# Side-chain swaps in a nanobody against a DUF861 domain-containing protein

An aspartate on a β-strand, just after a phenylalanine, a proline and an isoleucine, marks the site addressed here on a DUF861 domain-containing protein from a Methylococcales bacterium. The binder is a 112-residue nanobody (VHH). All structures and binding effects described here come from prediction rather than measurement.

Target sequence: MSKITIEHNPSEERLNELGVSSWEIWEKEISKFPIDFDETECAYVLDGEILVTPKGEEPVRIVAGDLVSFHAGLDSQWEVVKPLRKHYSYAFPNGI

Starting nanobody: EVQLVESGGGLVQAGGSLRLSCVASGISIRGKNIAWYRQPPGNERDWVATIGAANLYYADSVKGRFTVSRDNAKNTLYLQMNSLEPEDTATYYCWDIHRNIWGQGTLVTVSS

This is the structural model for those sequences.
């Protein structure tokens, strides 16, 4: 079962309904690091590119315009391949 | 205001032990990934260890000597450093990965 779900290029109306513009901002330069999650993070990527590799699975590519849920239980390696800027929120425990 | 504050650094003889603390305020560290990094004099920051929600991660250079842990009631992350070597001399930082927040560091000097 995938612990990452992606909605590519959601409409402005959908982003407004979710309140994405009010979510916190996260920025990171090119880098690699492990990260796991005990609660779901929803993110909207504004700029950049990241590869997220769940343990034992293939990498998932995430780019600007992607609305992503990193579901609780994810154990992953993150590789920021282009400087990343994203909104994020923990207000959606079941994802989007 | 969200802050991470490291403490517990100091001068210690080779072979000795030291415990560092990283106290968080303005956020809960429960279930969050927080890493220890170190910056040796004149060098870049190197990853040391990460405590995650369910997993622990260690750099090969510190495995078996260092242990990361957390006390949720005190909102504090610990780095227990044993069998210290002069090469462990560095400023030690904690990093909250989820919020991309760094502490200001605590200096550890290991004398031969």
């Amino acid at each position: 079962m995938s612990k990452i779900t992606i909605e590519h290029n959601p409409s402005e109306e959908r982003l407004n309904e979710l309140g994405v513009s009010s979510w916190e901002i996260w920025e990171k330069e090119i880098s690699k690091f492990p990260i796991d999650f005990d609660e779901t993070e929803c993110a909207y990527v504004l700029d950049g590119e990241i590869l997220v590799t769940p343990k034992g699975e293939e990498p998932v590519r995430i780019v600007a315009g992607d609305l992503v849920s990193f579901h609780a239980g994810l154990d992953s390696q993150w590789e920021v391949v282009k400087p990343l800027r994203k909104h994020y929120s923990y207000a959606f425990p079941n994802g989007i | 205001e969200v802050q991470l504050v490291e403490s517990g650094g100091g001068l210690v003889q080779a072979g000795g032990s030291l415990r560092l603390s990283c106290v968080a305020s303005g956020i809960s560290i429960r279930g969050k990934n927080i890493a220890w990094y170190r910056q040796p004099p004149g060098n870049e920051r190197d990853w040391v260890a990460t405590i995650g929600a369910a997993n622990l991660y260690y750099a090969d250079s510190v495995k078996g000597r260092f242990t990361v842990s957390r006390d949720n009631a005190k909102n504090t992350l610990y780095l227990q450093m044993n069998s210290l070597e002069p090469e462990d001399t560095a400023t030690y930082y904690c990093w909250d990965i989820h919020r991309n927040i760094w502490g200001q560091g605590t200096l550890v000097t290991v004398s031969s």

Numbering is sequential along each chain, not an antibody scheme. In the starting model, the nanobody's CDR1 and CDR2 loops meet that aspartate, Asp36, while CDR3 lies against target residues including Trp26, Phe33, Ile35 and Phe37. Each step makes one swap in the working design, the best nanobody so far.

## Step 1: G52S

When G52S is introduced into CDR2 of the starting design, predicted binding improves. Glycine only grazes target Asp36, whereas serine rests against it and forms a hydrogen bond. Binder Tyr57 also engages Asp36, and binder Asn55 gains a bond to target Asp75.

This polar network appears to outweigh losses in CDR1, where Lys32 gives up a salt bridge to target Glu39, and Asn33 loses contact with target Ile35 and one bond to Asp36. Ser52 is carried forward.

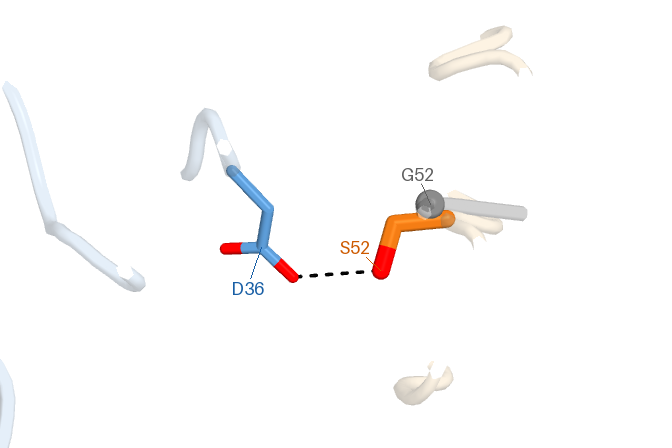
G52S beside target Asp36, with the old side chain in gray, the new one in orange and target residues in blue. Dashes in these pictures mark polar contacts in a single prediction; the text goes by what most predictions agree on, which may be fewer bonds.

## Step 2: Y57L

Following Y57L in CDR2, predicted binding is sharply reduced. Binder Tyr57 lies against target Pro34 and Asp36 and hydrogen-bonds to the latter. Leucine offers neither a flat ring nor a hydroxyl, which may explain the loss, but the variant cannot be placed reliably on the target. Tyr57 stays.

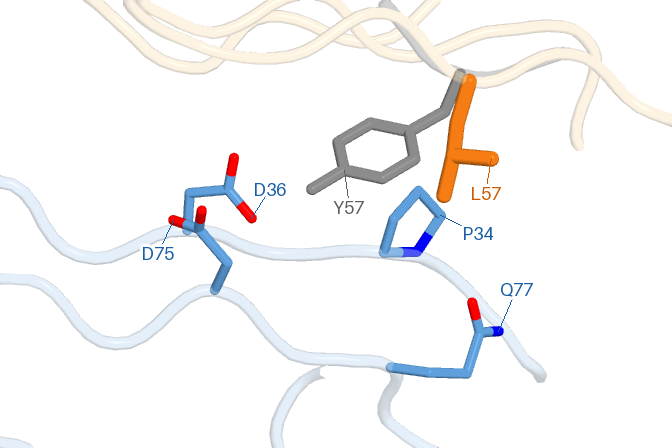
Y57L laid onto the earlier design's pose, with target Pro34, Asp36, Asp75 and Gln77.

## Step 3: N100R

N100R in CDR3 takes computed binding far below that of the working design. Binder Asn100 sits against target Trp26 and hydrogen-bonds to the backbone of Glu27. The long, charged arginine may not fit where a short amide reaches the main chain, although no dependable model of this complex emerges. The swap is dropped.

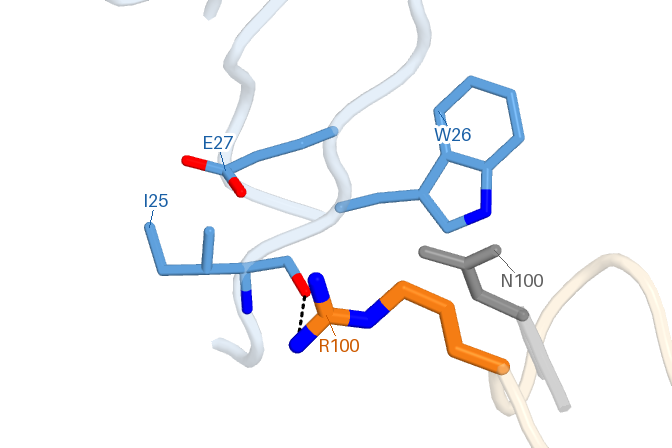
N100R with target Ile25, Trp26 and Glu27.

## Step 4: G31L

The G31L variant, altered in CDR1, is predicted to be a weaker binder than the working design. Glycine and leucine both merely brush target Asp38, so the contacts do not explain the decline. Gly31 is kept.

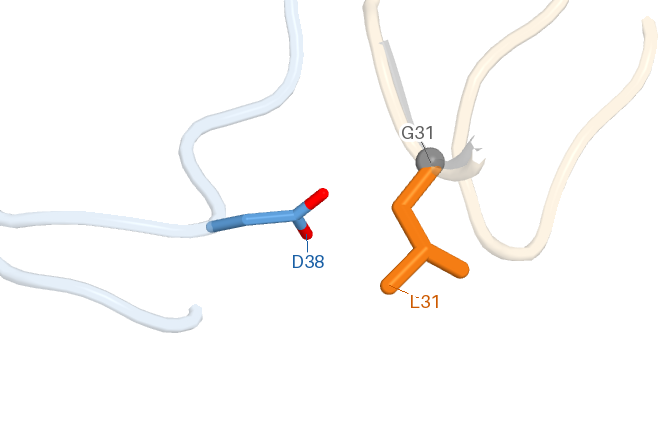
G31L near target Asp38.

## Step 5: N55S

Following N55S in CDR2, the nanobody is expected to bind much more weakly. Binder Asn55 hydrogen-bonds to both Asp36 and Asp75 of the target. Serine makes neither bond and scarcely reaches Asp36, so it is probably too short to bridge the two carboxylates. Asn55 remains.

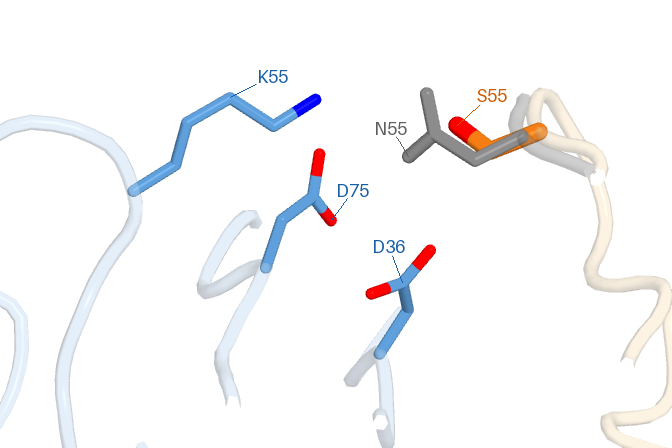
N55S with target Asp36, Lys55 and Asp75.

## Step 6: I97M

I97M in CDR3 probably gives a much worse binder, according to the prediction. Like isoleucine, methionine contacts target Ile35 and bonds through its backbone to Trp26. It also reaches target Phe33, while binder Trp95 loses its own contact with that ring. The longer, unbranched chain may therefore disturb its neighbour's packing. Ile97 is retained.

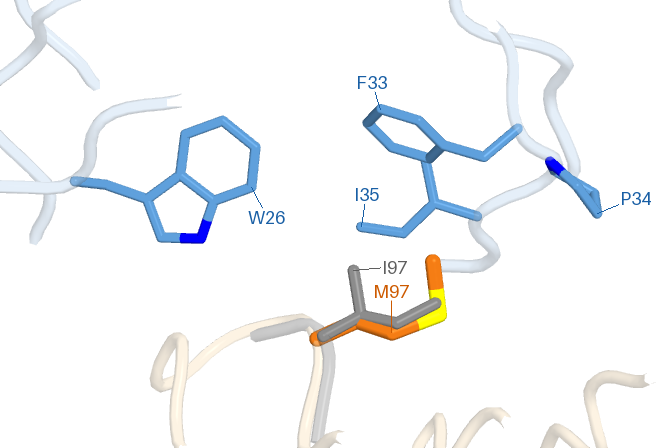
I97M with target Trp26, Phe33, Pro34 and Ile35.

## Step 7: T50Y

When T50Y is introduced into CDR2, modelled binding declines. Threonine makes only glancing contact with target Pro34. Tyrosine lies along Pro34, Ile35 and Asp36 and hydrogen-bonds to both the backbone and side chain of Asp36.

Binder Tyr57, however, loses its packing and its bond at Asp36. The new ring seems to compete for a partner that is already well served, and the swap is discarded.

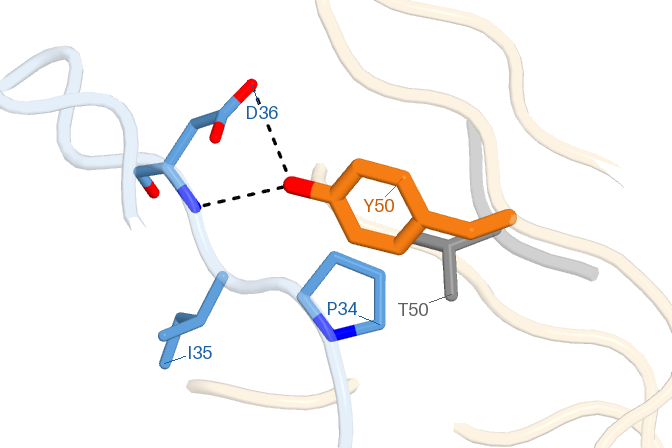
T50Y with target Pro34, Ile35 and Asp36.

## Step 8: Y57H

Following Y57H in CDR2, predicted binding is reduced. Histidine preserves the tyrosine's contact with target Pro34 and a hydrogen bond to Asp36, but no longer packs against Asp36. Elsewhere, binder His98 gains packing with target Tyr90. A smaller polar ring apparently does part of the tyrosine's job, consistent with a milder loss than with leucine. Tyr57 is kept.

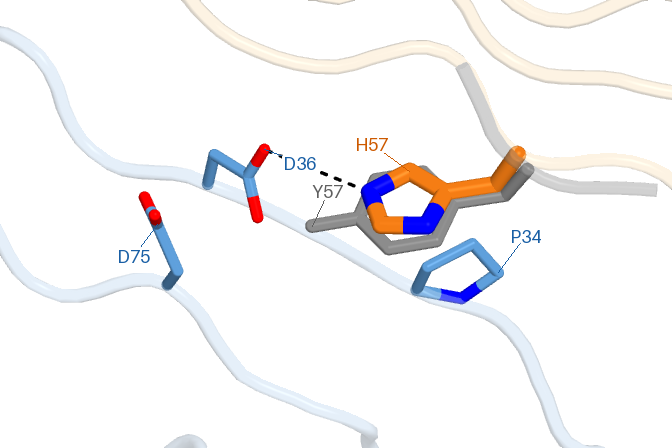
Y57H with target Pro34, Asp36 and Asp75.

## Step 9: Y57M

With Y57M in CDR2, computed binding is far down against the working design. The variant has no trustworthy placement, so its contacts are unknown. Like leucine, methionine is hydrophobic but lacks a ring and a side-chain donor, suggesting that hydrophobicity alone does not satisfy target Pro34 and Asp36. The working design is unchanged.

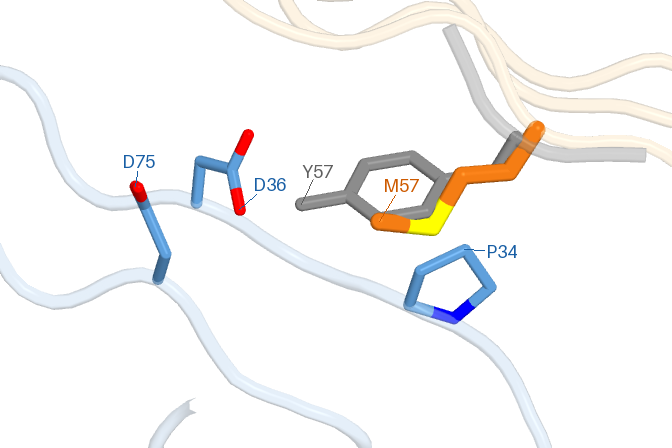
Y57M with target Pro34, Asp36 and Asp75.

## Step 10: H98W

The H98W variant, altered in CDR3, is predicted to be by far the weaker binder. Binder His98 nestles against target Ile35 and Phe37 while hydrogen-bonding to Tyr90 and the Asp36 backbone. Tryptophan is bulkier and has one ring nitrogen rather than two, so it may be unable to reproduce this arrangement. Its bound position is uncertain, and His98 stays.

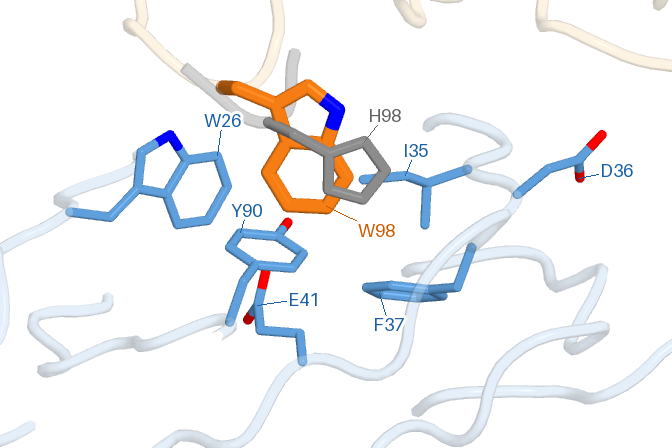
H98W with target Trp26, Ile35, Asp36, Phe37, Glu41 and Tyr90.

## Step 11: N55K

Following N55K in CDR2, the nanobody is expected to bind far more weakly. Lysine forms a salt bridge with target Asp75 in place of the asparagine's hydrogen bonds to Asp36 and Asp75. As with serine, the link between the two aspartates is lost, and complementary charge seems a poor substitute. The swap is not adopted.

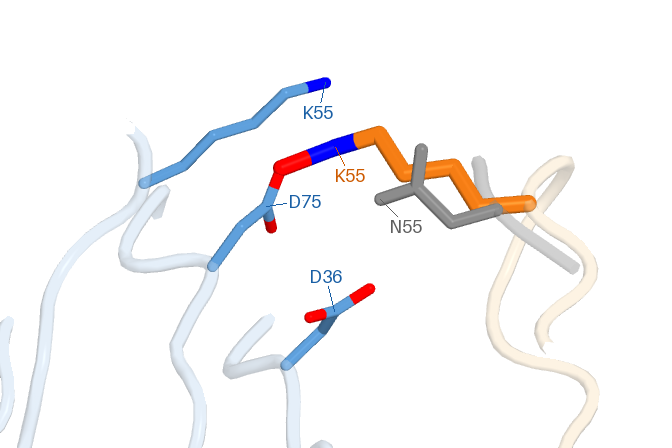
N55K with the target's Asp36, Lys55 and Asp75.

## Step 12: H98A

H98A in CDR3 is predicted to make a much worse binder. The complex cannot be modelled with confidence, but a methyl group could hardly replace the histidine's packing and two hydrogen bonds. Since both larger and smaller residues fare badly, this position probably depends on the size and polarity of the imidazole together. His98 is retained.

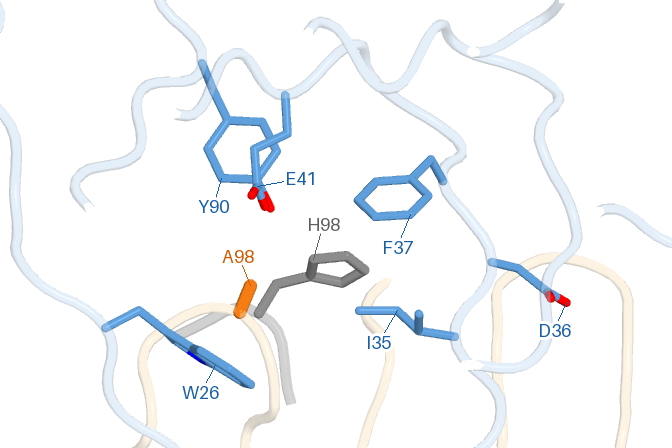
H98A with target Trp26, Ile35, Asp36, Phe37, Glu41 and Tyr90.

## Step 13: T50V

When T50V is introduced into CDR2, predicted binding improves. Valine replaces the threonine's hydroxyl with a methyl group and turns a marginal contact with target Pro34 into close packing. Trp47 of the binder framework also gains a hydrogen bond to the backbone of target Lys32.

A compact nonpolar group plausibly suits the proline ring and, unlike tyrosine here, leaves the contacts of binder Tyr57 intact. Val50 joins Ser52 in the working design.

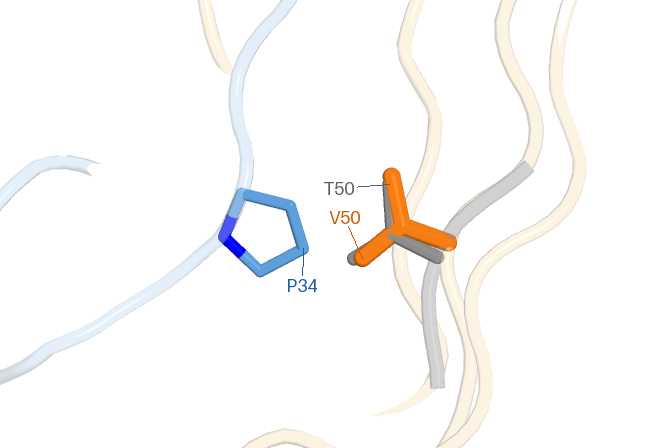
T50V beside target Pro34.

## Step 14: S52G

Following S52G, which restores the original CDR2 glycine, modelled binding is reduced. The serine's packing and bond at target Asp36 disappear, as do those of binder Tyr57, and binder Asn55 loses its bond to target Asp75. Binder Asn33 and Ala53 gain bonds to Asp36, and Ala53 meets target Asp38, apparently without compensating. This supports the inference that Ser52 organizes its neighbours, and it is kept.

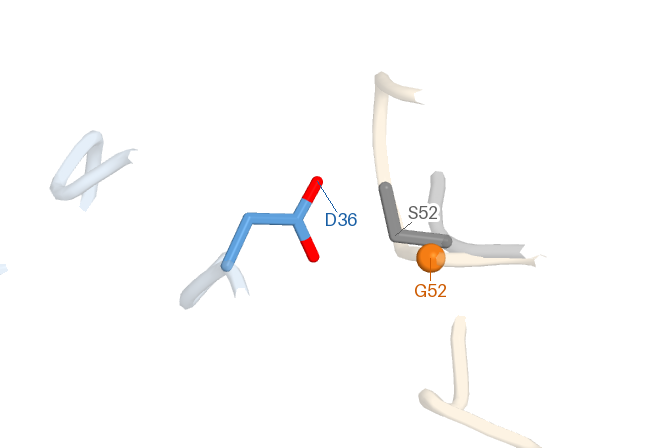
S52G beside target Asp36.

## Step 15: G31L

G31L in CDR1, now tried alongside Val50, lowers computed binding relative to the working design. Again, neither residue makes more than faint contact with target Asp38. The loop may need glycine's backbone freedom, but the contacts offer no explanation. Gly31 remains.

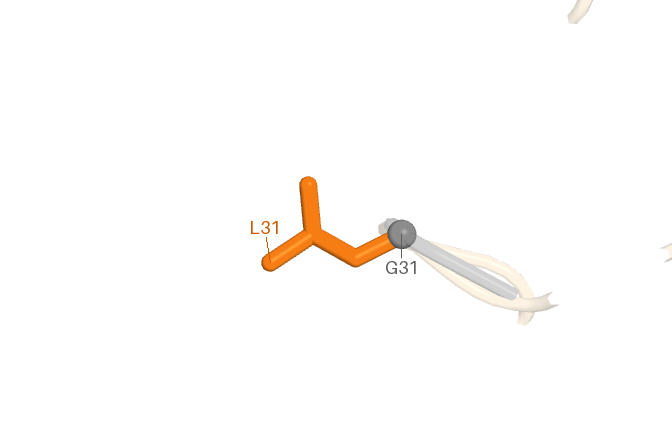
G31L, with no target residue close enough to be drawn.

## Step 16: I97N

The I97N variant, altered in CDR3, is predicted to be a much weaker binder. Asparagine keeps the backbone bond to target Trp26 and the contact with Ile35. The neighbouring binder His98, though, loses its contacts with target Ile35, Phe37 and the Asp36 backbone, and its own backbone gains a bond to target Tyr88.

Both swaps at position 97 thus disturb another CDR3 residue, suggesting that isoleucine's branched, nonpolar shape helps seat the loop. Ile97 stays.

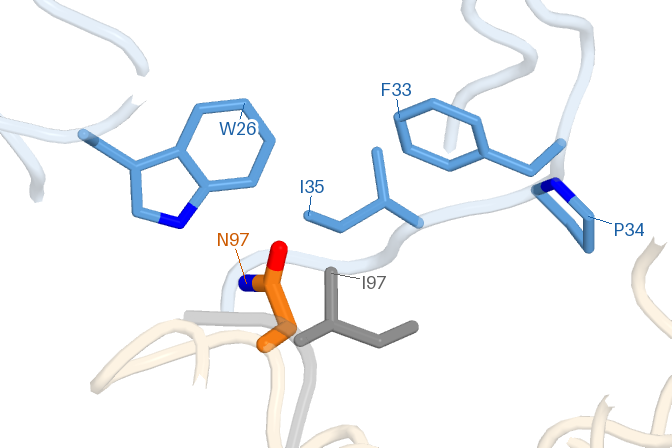
I97N with target Trp26, Phe33, Pro34 and Ile35.

## The resulting design

The best design overall carries G52S and T50V. It is predicted to bind far better than the starting nanobody, with moderate confidence in the modelled interface.

Final nanobody: EVQLVESGGGLVQAGGSLRLSCVASGISIRGKNIAWYRQPPGNERDWVAVISAANLYYADSVKGRFTVSRDNAKNTLYLQMNSLEPEDTATYYCWDIHRNIWGQGTLVTVSS

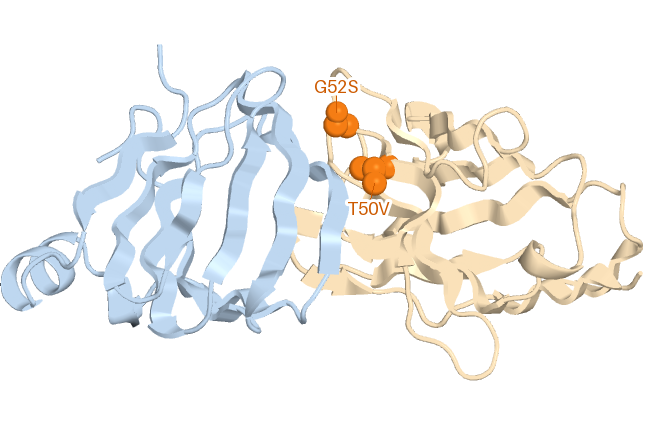
The whole final complex, with the target in pale blue, the binder in pale orange and side chains that differ from the start as orange spheres.

## What this target wants from a binder

The predictions favor neutral hydrogen-bond donors around target Asp36. In CDR2, these are a small hydroxyl at Ser52, an amide at Asn55 that also reaches target Asp75, and a hydroxyl-bearing ring at Tyr57 that also covers target Pro34. A compact nonpolar residue, binder Val50, adds packing against that proline.

In CDR3, they favor branched, hydrophobic Ile97 against target Ile35, the polar ring of His98 among target Ile35, Phe37 and Tyr90, and the short amide of Asn100 by target Trp26 and Glu27. Binder Asn33, Trp47 and Trp95 also form part of the interface, but no step varies them.

The predictions argue against leucine at binder position 31, a bulky ring at 50, nonaromatic residues at 57, long cationic chains at 55 or 100, and resizing His98. Added contacts are no guarantee of a gain: both favored swaps are small, and each is accompanied by new hydrogen bonds from nearby binder residues.